Designing a minibinder against a bacterial helix-turn-helix protein

A lone cysteine marks the binding site on this bacterial helix-turn-helix domain-containing protein. It shares a helix with a histidine, a tyrosine and a leucine, and charged side chains from neighboring helices and loops surround them.

Target sequence: MEIKDIIKHIHCYMELQNNAERITQEDMAKRIGISKRAYSEYYRGNNKPLGMKVLLRMLNKLTNDEIIKIVRMWQEDETRGRKREKKEKII

Starting minibinder, 92 residues: SEKAKAVKKLKYAGKVLKNYVELSTKDKDLRKAAEKAQTSANNVEDDVGKFKKDLKKFQKIFQKKKSLFASSAADDISGTFDSMFSDIKILQ

Here is the predicted structure of the unmutated complex.
């Protein structure tokens, strides 16, 4: 699970909250306090570090259960990767 | 026009639902239903009946698998279905 997957997930959920209507990348960038260019790079999968303040601002756009869901999906993806690697070594 | 506005809303809503399903779960039945509904949404001005049918099927599968989503997301998805069926009535 990449940083871009988190970005896309939060963006898509905020559109869902917005009656499934478009929220532009420019508007998203304004809401979380970064430039449109920086947001577009994160969205396209540029693996540059995400600042902790920006991450907290993004999480604060979500409900409590959505925050838990995203964090657990990230954890589950890492656990599945370790289990797959372990199986490959045994076989 | 009112109809043109409804078409735009339906096409974008179909995209949002499909994207959210794909980001939230790997469930094959739900992903397939979402994709099918988006495809027919993109042709809604030519065949409203097919889109309504595909959307009803997607909604039924979603209802069976609501637990795959955060509770607030499931509520918002449910509301989006209701809004889309209302917009379909505008086209019929």
């Amino acid at each position: 699970m990449e940083i871009k997957d988190i970005i896309k997930h939060i963006h898509c959920y905020m559109e869902l909250q917005n009656n499934a209507e478009r929220i532009t990348q420019e508007d998203m960038a304004k809401r979380i306090g970064i430039s449109k260019r920086a947001y577009s790079e994160y969205y396209r999968g540029n693996n540059k570090p995400l600042g902790m303040k920006v991450l907290l601002r993004m999480l604060n756009k979500l409900t409590n259960d959505e925050i838990i869901k995203i964090v657990r999906m990230w954890q589950e993806d890492e656990t599945r990767g370790r289990k797959r690697e372990k199986k490959e070594k045994i076989i | 026009s009112e109809k043109a506005k409804a078409v735009k809303k339906l096409k974008y809503a179909g995209k949002v639902l499909k994207n959210y399903v794909e980001l939230s779960t790997k469930d094959k039945d739900l992903r397939k239903a979402a994709e099918k509904a988006q495809t027919s949404a993109n042709n809604v001005e030519d065949d409203v009946g097919k889109f309504k049918k595909d959307l009803k099927k997607f909604q039924k599968i979603f209802q069976k698998k609501k637990s795959l989503f955060a509770s607030s997301a499931a509520d918002d998805i449910s509301g989006t279905f209701d809004s889309m069926f209302s917009d379909i009535k505008i086209l019929q």

All structures and effects described here came from computation, and none from experiment.

In the starting model, the binder's first helix laid Tyr12, Val16, Tyr20 and Leu23 along the target from Lys8 to Arg22. A second binder segment, running from the end of helix 3 through a loop into helix 4, met target Tyr13, Leu16, Thr63, Asp65, Glu66 and Lys69. Each variant was compared with the parent sequence, meaning the best design up to that point.

1. Alanine 73 to arginine and aspartate 76 to proline, both in helix 4, were together expected to hurt. Arg73 traded alanine's contact with target Tyr13 for a hydrogen bond to Gln17 and a salt bridge to Glu66. Pro76 lost aspartate's hydrogen bond to target Tyr13 and only grazed Leu16, while binder Ala70 left target Glu66. Proline lacks the amide hydrogen that a helix uses for bonding and may have offset the new polar contacts, although neither change was tested alone. The parent sequence was kept.

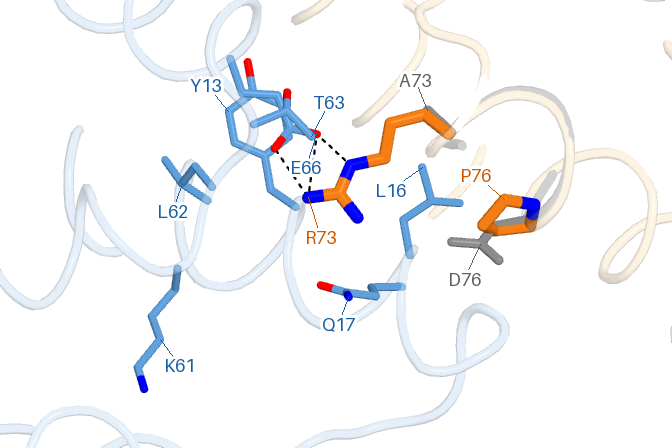
Alanine 73 to arginine and aspartate 76 to proline near target Tyr13, Leu16, Gln17 and Glu66, with the old binder overlaid on the new pose, old side chains in gray, new ones in orange and target residues in blue. Throughout, dashed lines are the polar contacts of just the one model drawn; the text goes by what most predictions agree on, which may be fewer bonds.

2. A variant combining tyrosine 12 to arginine, valine 44 to alanine and alanine 70 to serine outperformed the parent in silico. Ser70, in the loop, stayed against target Asp65 and added a hydrogen bond to Glu66, and binder Asp76 gained contact with target Gln17. Arg12 still touched target Glu21 and Arg22, but lost the hydrogen bond to Glu15 and put a positive charge beside Arg22. Position 44, in helix 2, had no lasting target contact with either side chain. The serine's bond was a plausible but unproven source of the gain. All three changes were carried forward.

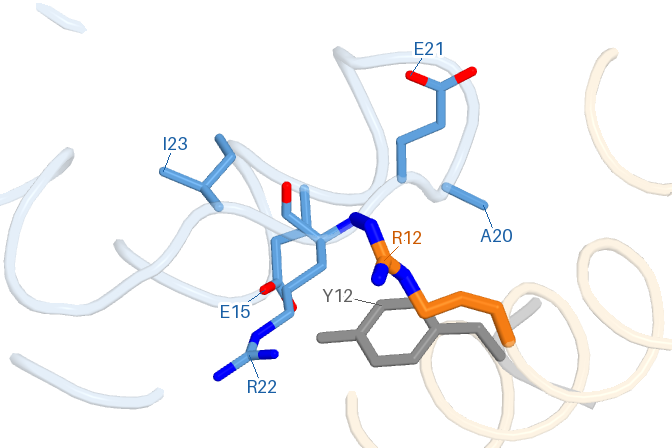
Tyrosine 12 to arginine beside target Glu15, Glu21 and Arg22.

3. Reverting arginine 12 to tyrosine was expected to help. The tyrosine again lay against target Glu15, Glu21 and Arg22 and hydrogen-bonded to Glu15. A neutral ring with a hydroxyl probably suited this patch of mixed charge better than a cation next to Arg22. The preceding gain therefore appeared to have come from Ala44, Ser70 or both, in spite of the arginine. This variant became the parent.

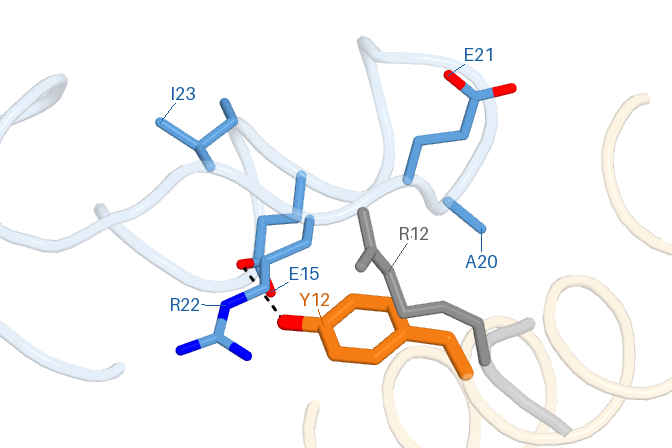
Arginine 12 to tyrosine beside target Glu15, Glu21 and Arg22.

4. With asparagine 19 to methionine, serine 71 to phenylalanine and alanine 73 to asparagine, the design underperformed by a wide margin in silico. Met19 made fuller contact with target Cys12, but Phe71 lost serine's light touch on Asp65, and Asn73 left Tyr13 and only brushed Glu66. Binder Tyr20 also lost its contact with target His9 and its hydrogen bond to Glu66, and the backbone bond from binder Leu68 to target Lys69 disappeared. Such scattered losses suggested that the binder had shifted. The changes were discarded.

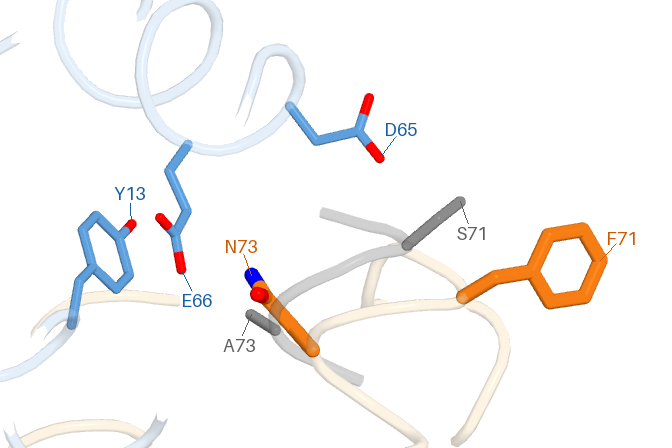
Alanine 73 to asparagine and serine 71 to phenylalanine near target Tyr13, Asp65 and Glu66.

5. The single change serine 71 to aspartate was expected to hurt greatly. Both residues, at the start of helix 4, made only marginal contact with target Asp65, so the contacts did not explain the result. Repulsion between the new carboxylate and the acidic target pair Asp65 and Glu66 was a reasonable inference. Ser71 stayed.

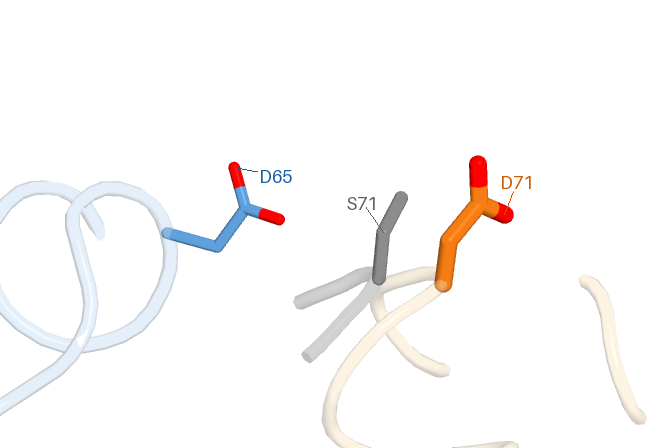
Serine 71 to aspartate next to target Asp65.

6. Alanine 13 to phenylalanine underperformed severely in silico. The alanine, in helix 1, had just reached target Ala20, and with phenylalanine the complex could not be modeled reliably. There may have been too little room for a ring beside this target loop. The parent was retained.

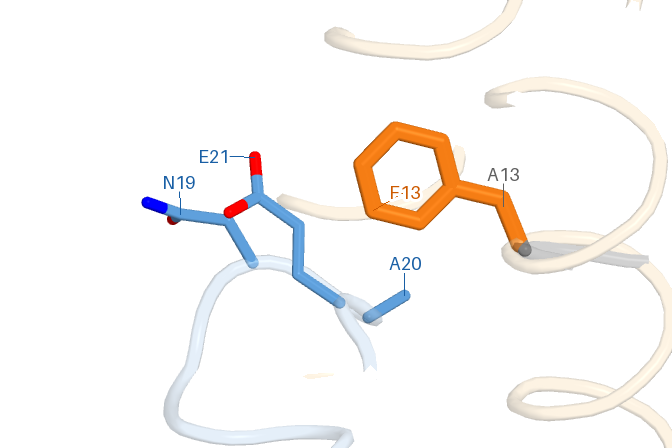
Alanine 13 to phenylalanine, overlaid on the parent's pose near target Asn19, Ala20 and Glu21.

7. Changing tyrosine 20 to arginine was expected to hurt badly. The tyrosine had rested against target His9, Cys12, Tyr13 and Leu16 while hydrogen-bonding to Glu66, whereas the arginine variant had no dependable placement. Arginine could in principle pair with Glu66, but a flexible, charged chain was probably a poor substitute for a ring on this largely nonpolar surface. Tyr20 was kept.

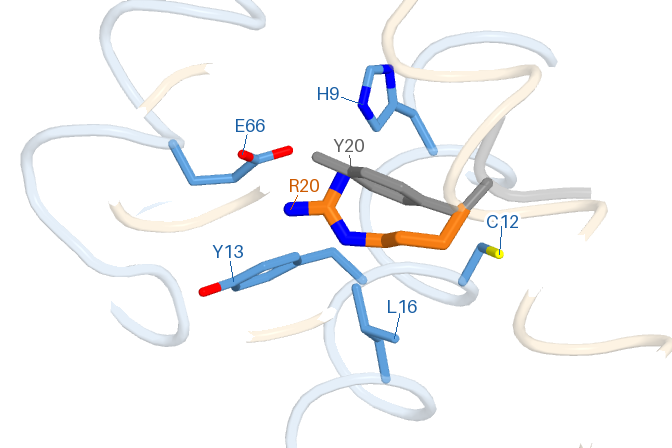
Tyrosine 20 to arginine, overlaid on the parent's pose among target His9, Cys12, Tyr13, Leu16 and Glu66.

8. The pairing of tyrosine 12 to arginine with glycine 14 to alanine underperformed in silico. Arg12 held only target Glu21, giving up Arg22 and the hydrogen bond to Glu15. Position 14 made no steady contact before or after. The result agreed with variant 3 in favoring tyrosine, though it left the effect of Ala14 unresolved. Neither change was adopted.

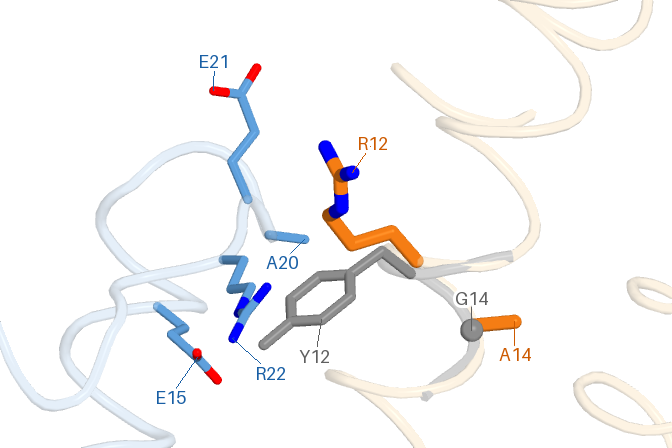
Tyrosine 12 to arginine and glycine 14 to alanine, with target Glu15, Ala20, Glu21 and Arg22.

9. Asparagine 19 to isoleucine together with serine 70 to arginine was expected to hurt considerably. In the parent, Asn19 skimmed target Cys12, and Ser70 touched Asp65 and hydrogen-bonded to Glu66. No trustworthy model of the new complex emerged, so there were no contacts to show whether the branched residue in helix 1 or the long one in the loop was responsible. The parent stood.

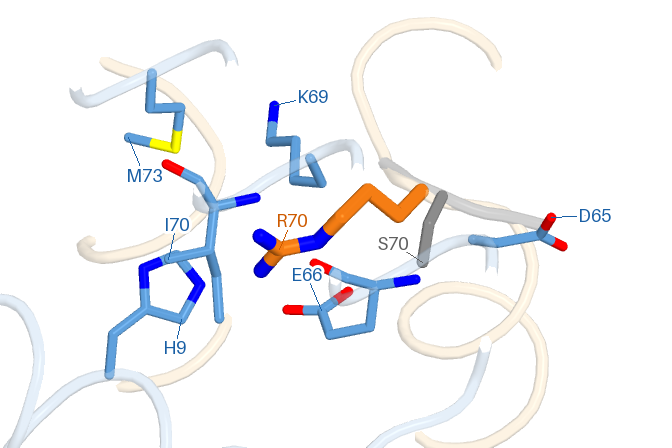
Serine 70 to arginine, overlaid on the parent's pose near target Asp65, Glu66 and Lys69.

10. Alanine 73 to threonine, made alone, underperformed markedly in silico. Alanine's methyl group had sat against target Tyr13, whereas threonine only grazed Leu16 and Glu66. Three other interactions vanished: binder Tyr20 with target His9, binder Leu68 with target Lys69, and binder Ser70's hydrogen bond to target Glu66. As arginine and asparagine had also lost Tyr13, position 73 seemed to need a very small side chain. The alanine remained.

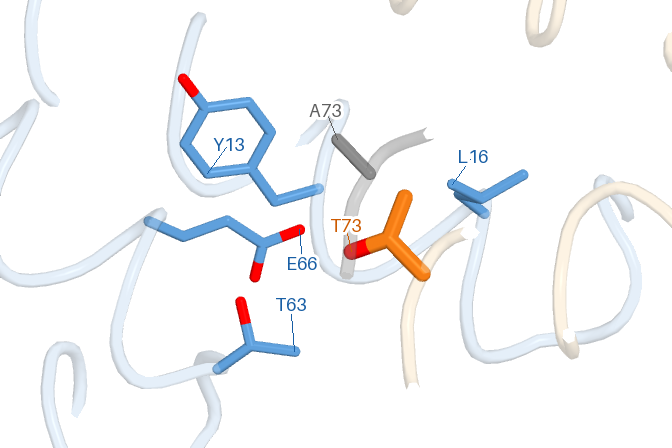
Alanine 73 to threonine among target Tyr13, Leu16, Thr63 and Glu66.

11. A variant carrying asparagine 19 to isoleucine and serine 24 to tryptophan was expected to hurt substantially. Ser24, in helix 1, had formed a backbone hydrogen bond with target Lys69, and the variant could not be positioned with any certainty. Tryptophan may have crowded that close approach, but Ile19, beside target Cys12, was equally suspect after variant 9. Both changes were dropped.

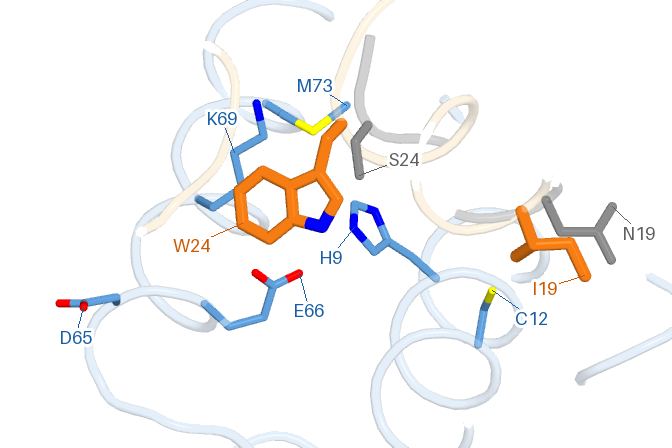
Serine 24 to tryptophan and asparagine 19 to isoleucine, overlaid on the parent's pose near target His9, Cys12, Glu66 and Lys69.

12. Lysine 9 to serine, serine 24 to glycine and leucine 68 to tyrosine together underperformed heavily in silico. Lys9 had only brushed target Glu21, but Ser24 and Leu68 both made backbone hydrogen bonds with target Lys69. The modeled arrangement became unreliable. Glycine may have loosened helix 1, or tyrosine may have disturbed the end of helix 3, and the effects could not be separated. The parent was unchanged.

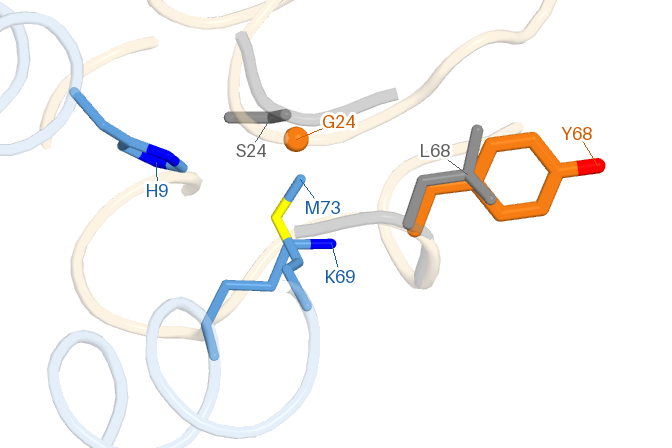
Serine 24 to glycine and leucine 68 to tyrosine, overlaid on the parent's pose near target His9, Lys69 and Met73.

13. Combining alanine 13 to valine, leucine 23 to alanine and alanine 73 to threonine was expected to hurt a great deal. No credible complex was obtained. Leu23 had covered target Lys8, His9 and Cys12, a span too wide for a methyl group, and Val13 added bulk near target Ala20. Since Thr73 had already been very unfavorable alone, little could be concluded about the other two. None was kept.

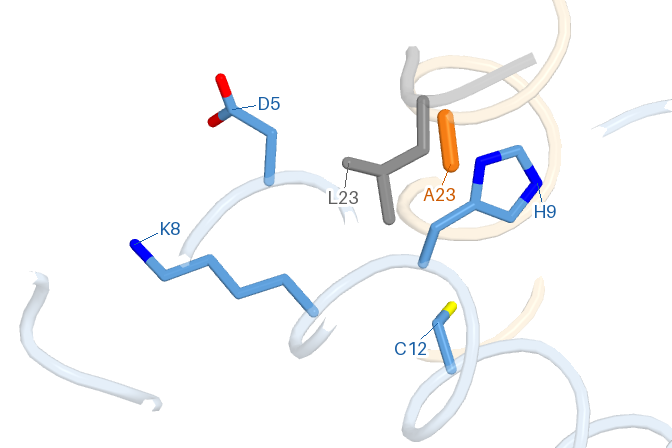
Leucine 23 to alanine, overlaid on the parent's pose beside target Asp5, Lys8, His9 and Cys12.

14. Leucine 68 to serine with serine 71 to alanine performed about as well as the parent in silico. Ser68 preserved the backbone hydrogen bond to target Lys69, and Ala71 made one to target Asp65. Main-chain bonds need no particular side chain, which probably explained why small, neutral replacements were tolerated. With no clear gain, the parent was retained.

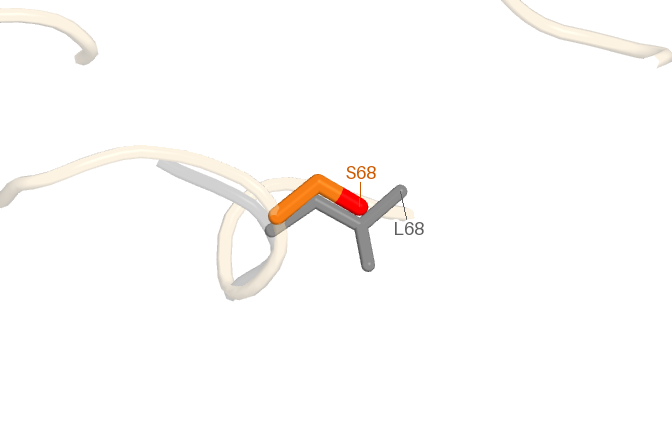
Leucine 68 to serine, with no target residue near enough to be shown.

15. Glutamine 38 to serine was expected to make little difference. Neither side chain made lasting contact with the target from this position in helix 2, so the interface had little to gain or lose. The change was not carried forward.

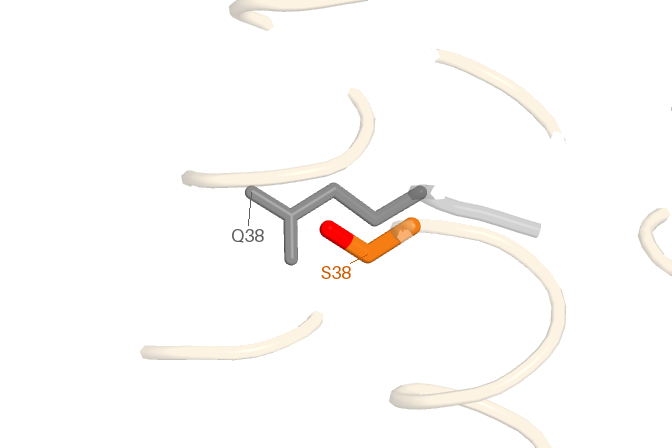
Glutamine 38 to serine, with no target residue within drawing range.

16. On its own, serine 24 to glutamine underperformed sharply in silico. Glutamine reached a new hydrogen-bond partner, target Tyr13, but the backbone bond to Lys69 was lost. Binder Tyr20 also parted from target His9, and binder Ala73 from target Tyr13. The longer side chain seemed to have gained one bond by disturbing the surrounding fit. Ser24 was kept.

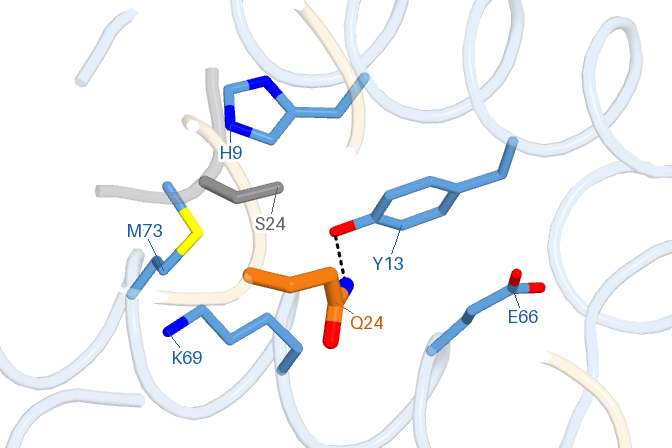
Serine 24 to glutamine among target His9, Tyr13, Glu66 and Lys69.

17. Serine 70 to lysine and aspartate 76 to leucine were together expected to help. Lys70 gave up the hydrogen bond to target Glu66 but lay against both Asp65 and Lys69. Leu76 replaced aspartate's hydrogen bond to target Tyr13 with nonpolar contact and still touched Leu16 and Gln17. Binder Ser72 lost its bond to target Thr63, and binder Ala73 and Ile77 lost contact with target Tyr13 and Leu16, respectively. Covering a hydrophobic patch with leucine and making the binder less negative near an acidic surface may have outweighed these losses. This variant became the parent.

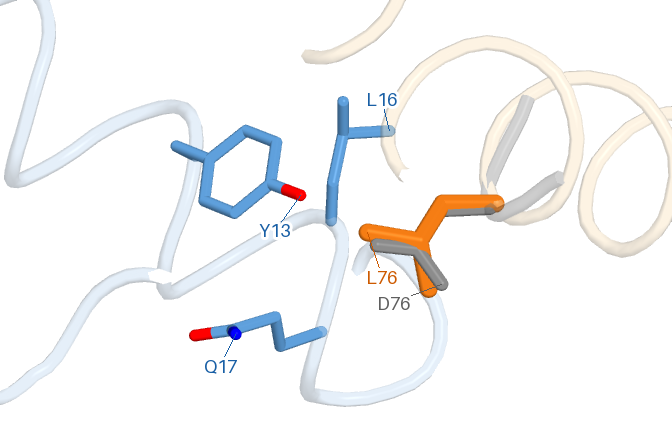
Aspartate 76 to leucine against target Tyr13, Leu16 and Gln17.

18. Lysine 70 to serine combined with leucine 76 to asparagine underperformed in silico. Ser70 recovered the hydrogen bond to target Glu66 but left Lys69, and Asn76 touched target Leu16 and Gln17 but not Tyr13. Binder Ser72 gained hydrogen bonds to target Tyr13 and Thr63, and binder Ala73 returned to Tyr13, while binder Tyr20 lost some contact with target Glu66. Extra hydrogen bonds apparently did not compensate for losing the leucine, the lysine or both. The parent kept Lys70 and Leu76.

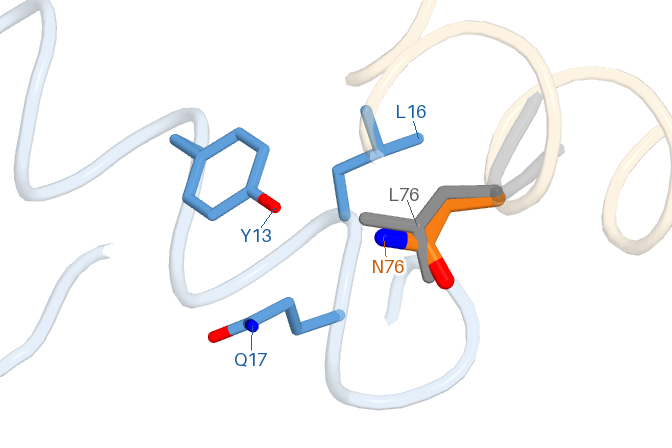
Leucine 76 to asparagine against target Tyr13, Leu16 and Gln17.

19. Alanine 13 to proline, tyrosine 20 to arginine and leucine 23 to arginine were jointly expected to hurt severely. The binder could no longer be placed reliably. The changes put a helix breaker into helix 1 and charges in place of the two residues flanking target Cys12. Arg20 alone had been highly unfavorable in variant 7 and might have sufficed here. The changes were rejected.

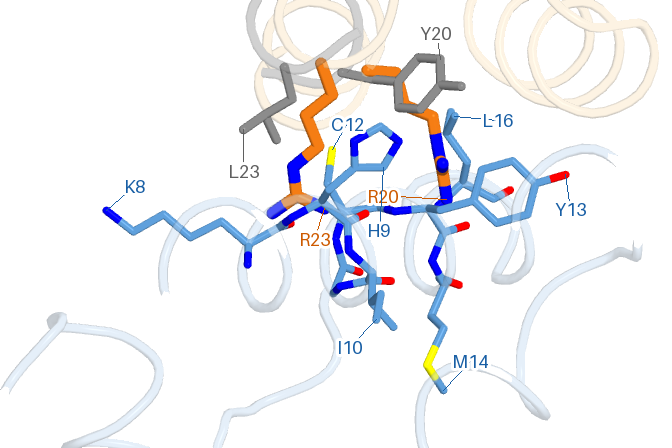
Tyrosine 20 to arginine and leucine 23 to arginine, overlaid on the parent's pose near target Lys8, His9, Cys12, Tyr13 and Leu16.

The best design was variant 17: SEKAKAVKKLKYAGKVLKNYVELSTKDKDLRKAAEKAQTSANNAEDDVGKFKKDLKKFQKIFQKKKSLFKSSAADLISGTFDSMFSDIKILQ

It differed from the start by valine 44 to alanine, alanine 70 to lysine and aspartate 76 to leucine. It far outperformed the starting design in silico, and its interface was predicted with confidence.

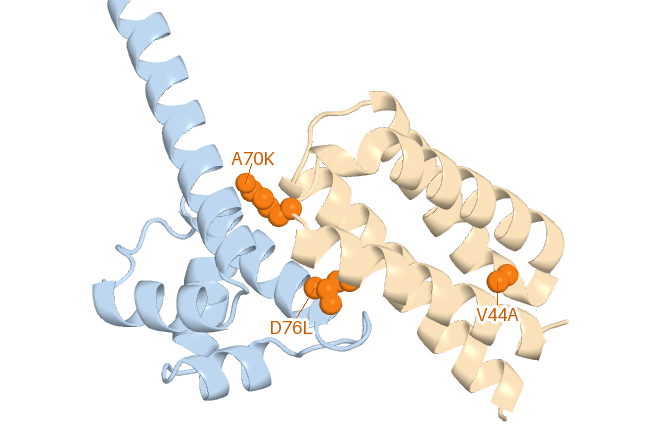
The whole final complex, with the target in pale blue, the binder in pale orange and side chains that differ from the start as orange spheres.

The predictions favored a binder that covered the target's Cys12, Tyr13 and Leu16 with aromatic and aliphatic side chains. Binder Tyr20 was central, touching all three and hydrogen-bonding to target Glu66. Along the same helix, Leu23 covered target Lys8, His9 and Cys12, Val16 met target Glu15, Leu16 and Ala20, and tyrosine was preferred to arginine at position 12. From helix 4, Leu76 covered target Tyr13, Leu16 and Gln17, although its benefit was seen only together with Lys70.

Around target Asp65 and Lys69, the models favored a close approach held by backbone hydrogen bonds from binder positions 24, 68, 71 and 72. Small side chains suited the tight spots: serine at 24, serine or alanine at 71, and alanine at 13 and 73. The clearest things to avoid were added bulk at 13, 24 or 73, a negative charge at 71, and arginine in place of either interface tyrosine. New hydrogen bonds brought no predicted advantage when they came at the expense of this close, largely nonpolar fit.